The target was a DUF3783 domain-containing protein from Bacillota.

Target sequence: MKLIYFDAGNPQKKKELEQLAKSAGYDFVPVTAMQTGQKIGYLAGVSGYRETPLPVLSLPPRIGEDMLLFAQTTADMIDPALELLKKNRISIGLKAIVTPYNVGWTLFELYQELVKERGKIK

Starting nanobody (VHH), numbered sequentially along the chain: EVQLVESGGGLVQPGGSLRLSCAASGFTFTLYNMAWFRQAPGKEREFVAESRTDGSASYGASVVGRFTMSRDDSKNTVYLQMNSLRAEDTAVYYCAARWDEIPLSPYKYWGQGTLVTVSS

All structures and changes in binding described here were predicted by computer, not measured in the lab.

The first variant, Trp99Tyr in the nanobody's CDR3, was computed to be unfavorable relative to the starting design. Trp99 had rested against the target's helical Ala75, Ile78 and Leu82 and against Ile97 on a strand, while hydrogen bonding to Asp79. With tyrosine there, the complex could not be modelled reliably. The smaller ring may have covered this nonpolar patch less fully, a loss that the starting interface perhaps could not absorb. The starting design remained the incumbent, the best so far and the basis for the next variant.

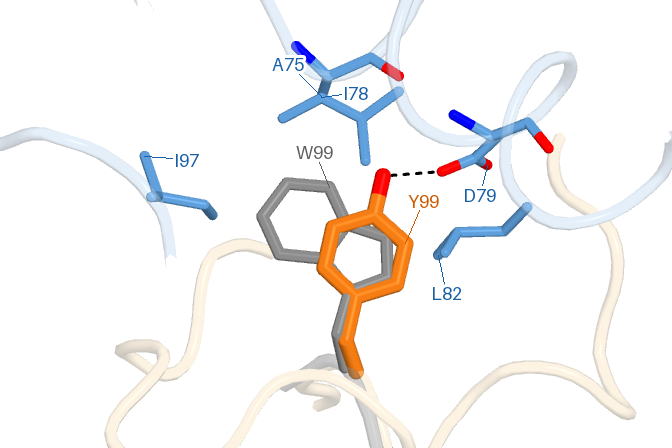
Trp99Tyr beside target Ala75, Ile78, Asp79, Leu82 and Ile97, with the old side chain in gray, the new one in orange and the target's residues in blue. Each close-up shows one of several predicted models, with close polar atoms joined by dashes; the text counts only contacts that most of the models share.

Arg52Phe, in CDR2, was also computed to be unfavorable. Arg52 had only grazed the target's Ile121, and the phenylalanine variant had no dependable binding geometry. The substitution exchanged a flexible, charged side chain for a rigid, nonpolar ring, but so faint an original contact did little to explain the result. The arginine stayed.

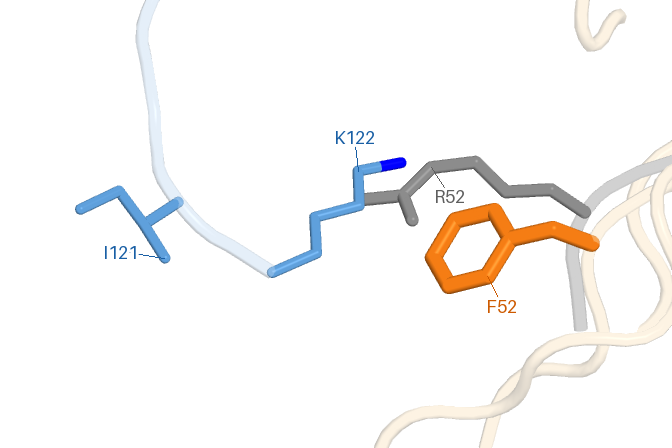
Arg52Phe with target Ile121 and Lys122.

Pairing Thr28Ile in CDR1 with Ile102Pro in CDR3 gave a variant computed to be unfavorable. Thr28 had lain against the target's Glu83 and hydrogen bonded to it, and Ile102 had nestled against the strand residues Phe70, Lys95, Ala96 and Ile97. No trustworthy arrangement emerged for the variant. Isoleucine lacks threonine's hydroxyl, while proline shortens the nonpolar reach and constrains the backbone, so either could have been responsible. Neither was kept.

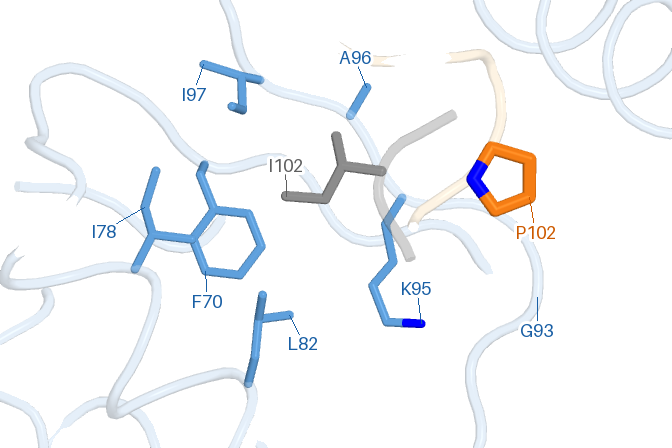
Ile102Pro, with the variant laid onto the earlier design's pose, among target Phe70, Ile78, Leu82, Gly93, Lys95, Ala96 and Ile97.

The substitution Trp99Asp was computed to be unfavorable and was discarded. The model could not place this variant on the target with confidence. Aspartate probably suited the site poorly for two reasons: it removed the ring that had covered the target's Ile78, Leu82 and Ile97, and it put a negative charge where the old side chain had hydrogen bonded to the equally negative Asp79.

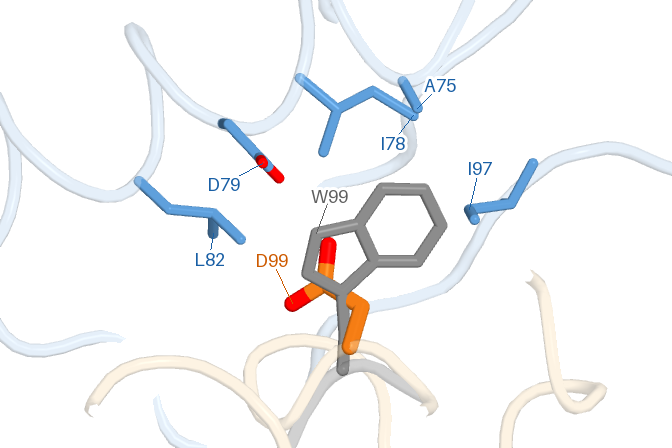
Trp99Asp, with the variant superimposed on the earlier design's pose, near target Ala75, Ile78, Asp79, Leu82 and Ile97.

Thr28Tyr on its own was computed to be favorable, and this variant became the incumbent. Where threonine had engaged only the target's Glu83, Tyr28 lay along Asp79, Pro80 and Glu83 and made a backbone hydrogen bond to Asp79. The hydrogen bond to Glu83 disappeared, as did the packing of the nanobody's Leu31 against the target's Lys86. Broader coverage of the helix presumably outweighed those losses, since aromatic rings sit well against proline and against the methylene groups of acidic side chains.

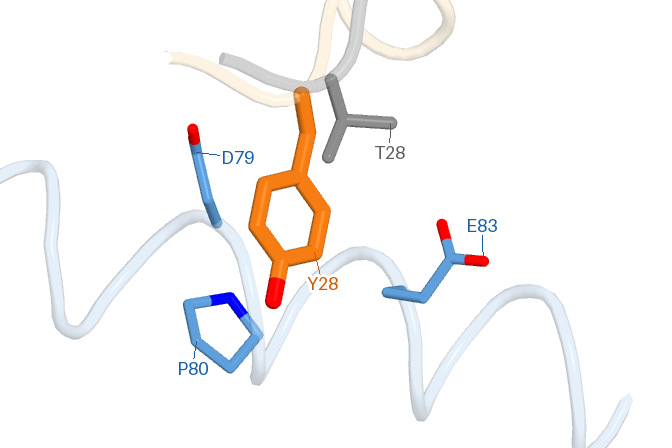
Thr28Tyr with target Asp79, Pro80 and Glu83.

Next came Ser58Asn in CDR2 together with Lys108Gln in CDR3, a combination computed to be favorable. Position 58 had no persistent contact with the target before or after. Lys108 had only brushed the target's Ala75 in the incumbent, and Gln108 made no lasting contact at all. The contacts therefore did not account for the gain, and it could not be assigned to either substitution. Both were carried forward.

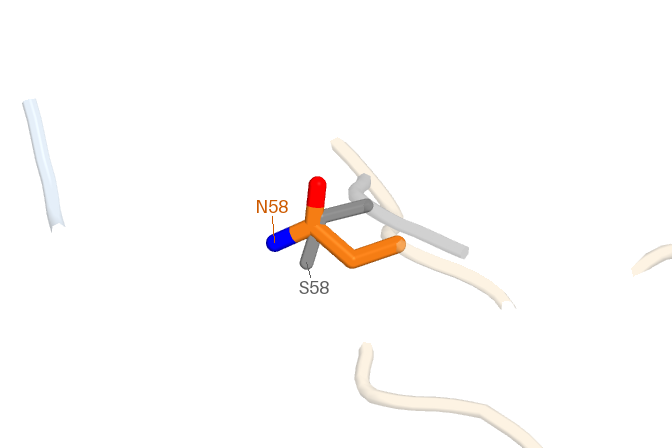
Ser58Asn, with no target residue near enough to be drawn.

On this new incumbent, Trp99Tyr was computed to be roughly neutral. Tyr99 hydrogen bonded to the target's Asp79 as tryptophan had, and it packed against Ile78, Asp79, Leu82 and Ile97, although it no longer reached Ala75. The same substitution had been unfavorable in the starting design, so the changes accumulated since then had apparently made the interface more tolerant of a smaller ring. With no clear gain, the incumbent kept Trp99.

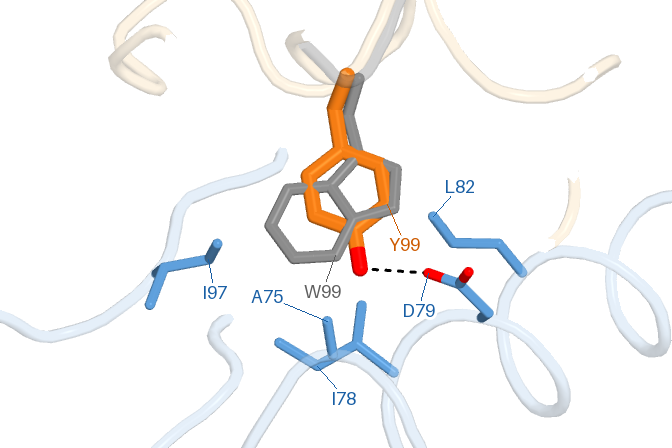
Trp99Tyr with target Ala75, Ile78, Asp79, Leu82 and Ile97.

When Trp99Tyr was combined with Pro103Leu, also in CDR3, the result was computed to be strongly favorable. Tyr99 made the same contacts as in the preceding variant. Pro103 had touched only the target's Leu114, whereas Leu103 reached Leu94 on the strand and Leu114, Glu117 and Arg118 on the helix, and it formed a backbone-to-backbone hydrogen bond with Lys95. The nanobody's Leu31 also picked up contact with the target's Glu83.

Because Trp99Tyr alone had been neutral on the same incumbent, the gain most likely came from Pro103Leu, though help from the tyrosine could not be excluded. Proline has no backbone NH to donate, so leucine may have both freed the main chain to pair with the target's strand and filled the space between strand and helix. The incumbent took on both substitutions.

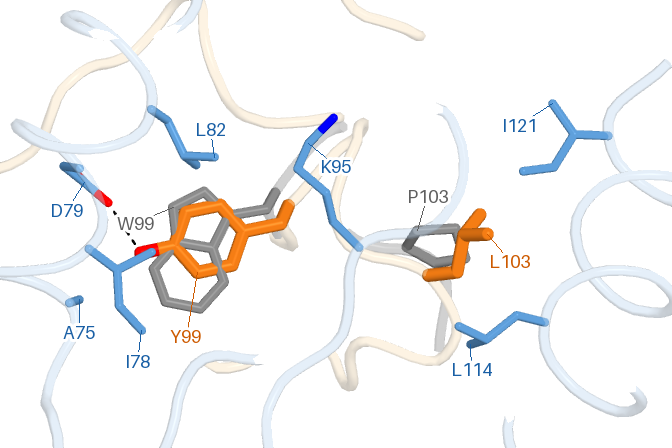
Trp99Tyr and Pro103Leu with target Ala75, Ile78, Asp79, Leu82, Lys95, Leu114 and Ile121.

Phe27Tyr in CDR1 plus Tyr99Lys was computed to be strongly unfavorable, and neither was retained. Phe27 had been only marginally in contact with the target's Asp79, while Tyr99 had bonded to that residue and covered the nonpolar patch beside it. The variant yielded no reliable complex. Lysine might seem a natural partner for Asp79, but it offers no flat surface to Ile78, Leu82 and Ile97. That made it the likelier cause, although the two substitutions were not separated.

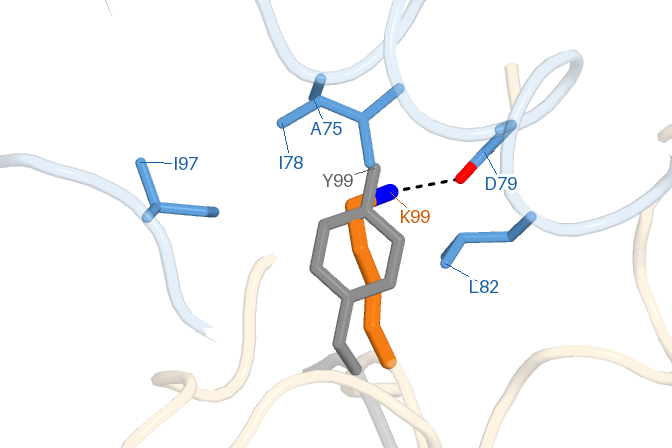
Tyr99Lys with target Ala75, Ile78, Asp79, Leu82 and Ile97.

A single substitution, Ile102Thr, was computed to be strongly unfavorable as well. In the incumbent, Ile102 sat against the target's Phe70, Leu82, Lys95, Ala96 and Ile97; with threonine, the nanobody's placement became uncertain. Threonine shares isoleucine's branching but is shorter and carries a hydroxyl, which suggested that this largely hydrophobic site needed to be filled with nonpolar bulk. Ile102 stayed.

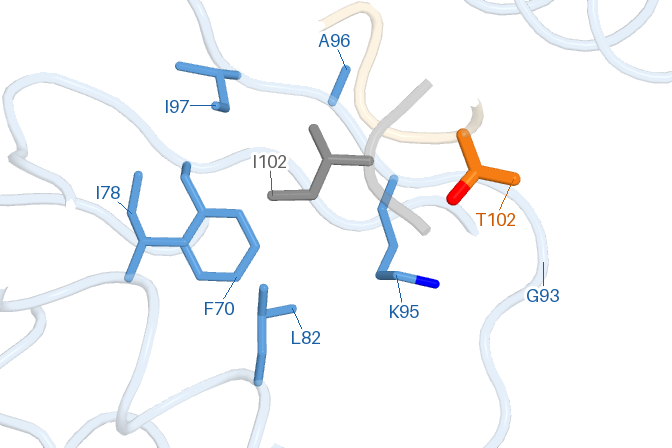
Ile102Thr among target Phe70, Ile78, Leu82, Gly93, Lys95, Ala96 and Ile97.

For Leu103Trp, the computed effect was strongly unfavorable. Tryptophan preserved the main-chain hydrogen bond with the target's Lys95 and the contacts with Leu94 and Arg118. It even added a hydrogen bond to the backbone of Gly93 and a contact with Ile121, but it gave up Leu114 and Glu117. The bulky ring seemingly could not occupy the space that leucine had, and its new interactions did not make up for that. Leu103 was retained.

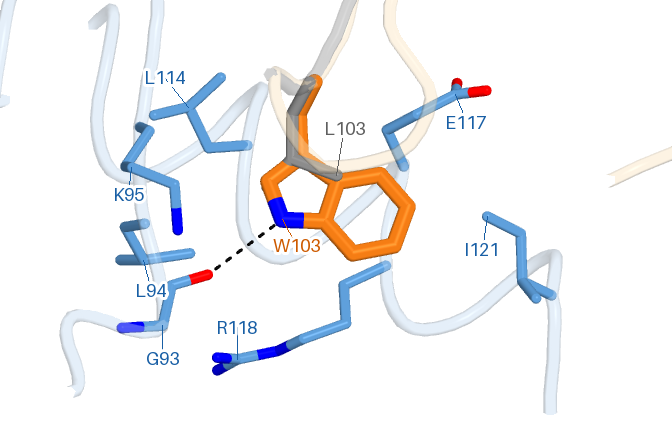
Leu103Trp with target Gly93, Leu94, Lys95, Leu114, Glu117, Arg118 and Ile121.

Two CDR1 substitutions, Tyr28Arg and Tyr32Glu, were together computed to be strongly unfavorable and were dropped. Both tyrosines had packed against the target's Asp79 and hydrogen bonded to it, Tyr28 through the backbone, and Tyr28 had also covered Pro80 and Glu83. No credible bound structure was obtained without them. Glu32 may have been repelled by Asp79, and Arg28, despite its complementary charge, may have been a poor replacement for the ring. Their separate effects remained unknown.

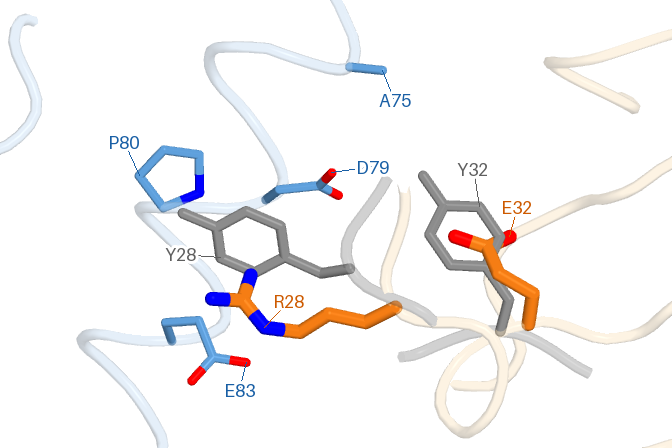
Tyr28Arg and Tyr32Glu with target Ala75, Asp79, Pro80 and Glu83.

The variant carrying Tyr32Arg and, in CDR3, Leu104Gly was computed to be unfavorable. Arg32 formed a salt bridge with the target's Asp79 in place of tyrosine's hydrogen bond and packing. Leu104 had lain along Glu113, Leu114 and Glu117 of the target, whereas glycine scarcely reached Glu117, and the neighboring Leu103 lost its own contact with that glutamate. Lost coverage of the helix and a looser loop were plausible causes, but whether Arg32 helped or hurt could not be told. The incumbent was unchanged.

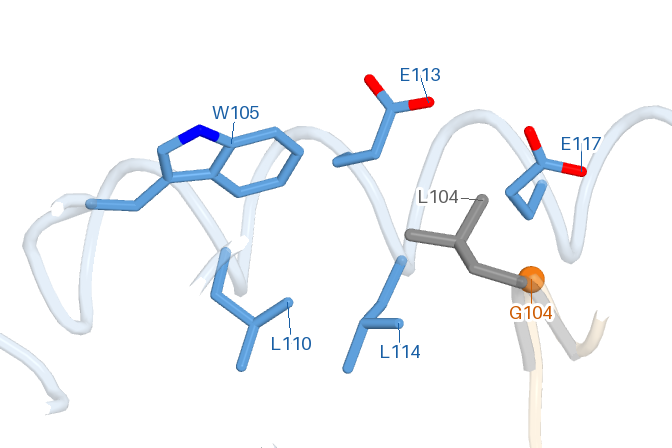
Leu104Gly with target Trp105, Leu110, Glu113, Leu114 and Glu117.

Tyr28Thr with Tyr99Phe was likewise computed to be unfavorable. Thr28 kept the backbone hydrogen bond to the target's Asp79 but lost the ring's packing on Asp79, Pro80 and Glu83. Phe99 held tyrosine's packing contacts and added Ala75, yet had no hydroxyl to bond with Asp79. Elsewhere, the nanobody's Pro106 gained contact with the target's Thr99, its Gln108 and Tyr109 met Ala75, and its Leu31 lost Glu83. Undoing the earlier favorable substitution at position 28 could have been enough by itself, so the value of the hydroxyl at 99 stayed unresolved. Both tyrosines were kept.

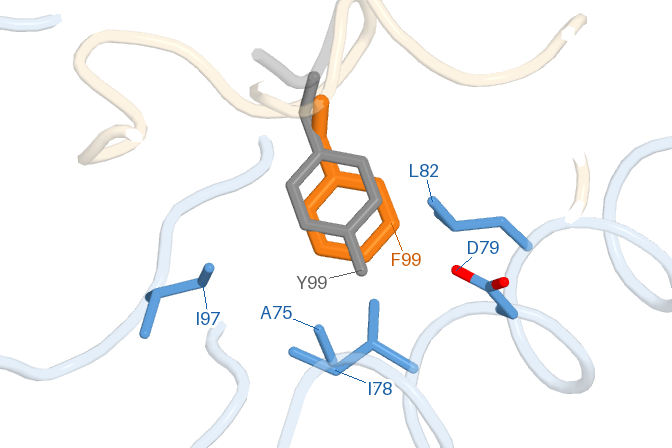
Tyr99Phe with target Ala75, Ile78, Asp79, Leu82 and Ile97.

An unfavorable effect was computed for Tyr28His combined with Thr30Leu, both in CDR1. His28 retained the backbone hydrogen bond to the target's Asp79, packed on Asp79 and Glu83 and added a hydrogen bond to Glu83, but it did not reach Pro80. Position 30 merely traded a glancing contact with Glu83 for one with Lys86. The result was consistent with coverage of Pro80 mattering more than a bond to Glu83, though Leu30 could have contributed. Neither substitution was adopted.

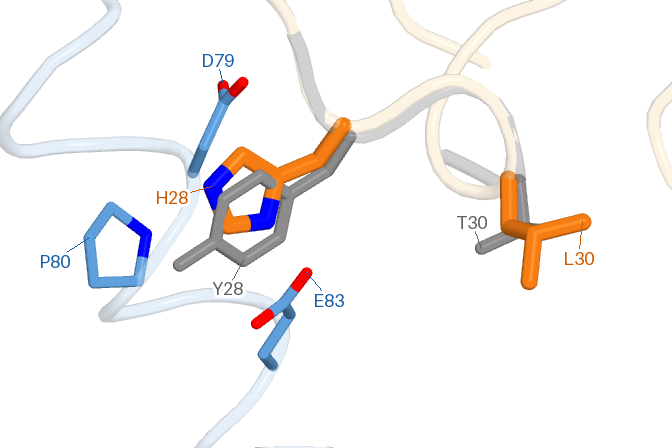
Tyr28His and Thr30Leu with target Asp79, Pro80 and Glu83.

Arg52Lys was computed to be about neutral. Arg52 packed against the target's Ile121 in the incumbent, and lysine made only slight contact there. That packing apparently counted for little, at least when the replacement was another long, positively charged side chain. The incumbent kept its arginine.

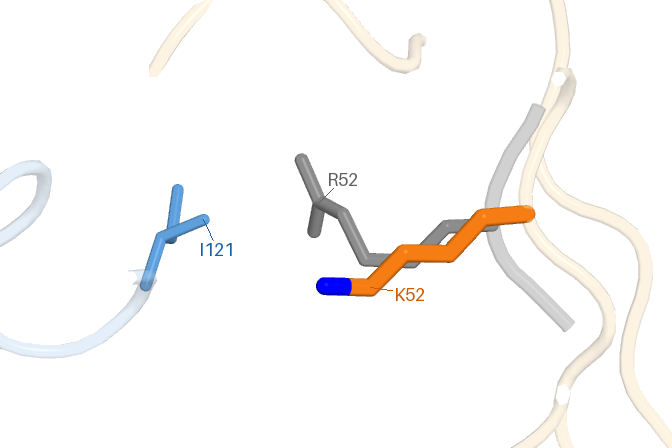
Arg52Lys with target Ile121.

The best design overall carried Thr28Tyr, Ser58Asn, Trp99Tyr, Pro103Leu and Lys108Gln. Together these were computed to be strongly favorable relative to the start, and the interface was predicted with confidence.

Final sequence: EVQLVESGGGLVQPGGSLRLSCAASGFYFTLYNMAWFRQAPGKEREFVAESRTDGSANYGASVVGRFTMSRDDSKNTVYLQMNSLRAEDTAVYYCAARYDEILLSPYQYWGQGTLVTVSS

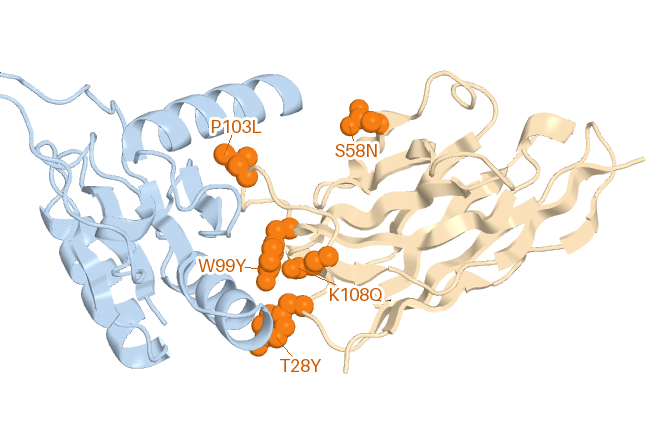
The whole final complex, with the target in pale blue, the nanobody in pale orange and the side chains that differ from the start as orange spheres.

Taken together, the predictions favored a CDR3 that filled the target's nonpolar surfaces with side chains of the right size. That meant isoleucine at nanobody position 102 against Phe70, Leu82 and Ile97, and leucine at 103 between Leu94 and Leu114, with its backbone bonded to Lys95. Leu104 along the target's Glu113, Leu114 and Glu117 also appeared useful, though it was never changed alone. Glu101 formed a salt bridge with Lys95 in both the starting and final designs, but its importance was untested.

Around the target's Asp79, the predictions favored aromatic side chains: tyrosine at nanobody position 28 to cover Pro80, and tyrosine or, depending on the background, tryptophan at 99 to cover Ile78, Leu82 and Ile97 while bonding to the aspartate. Tyr32 and Leu31 completed the modelled grip on that helix, and the more peripheral position 52 accepted arginine or lysine. The predictions argued against charged residues at 99, a smaller polar residue at 102, proline or tryptophan at 103 and phenylalanine at 52. Variants that gained a hydrogen bond or salt bridge while giving up close packing in CDR3 were computed to be unfavorable.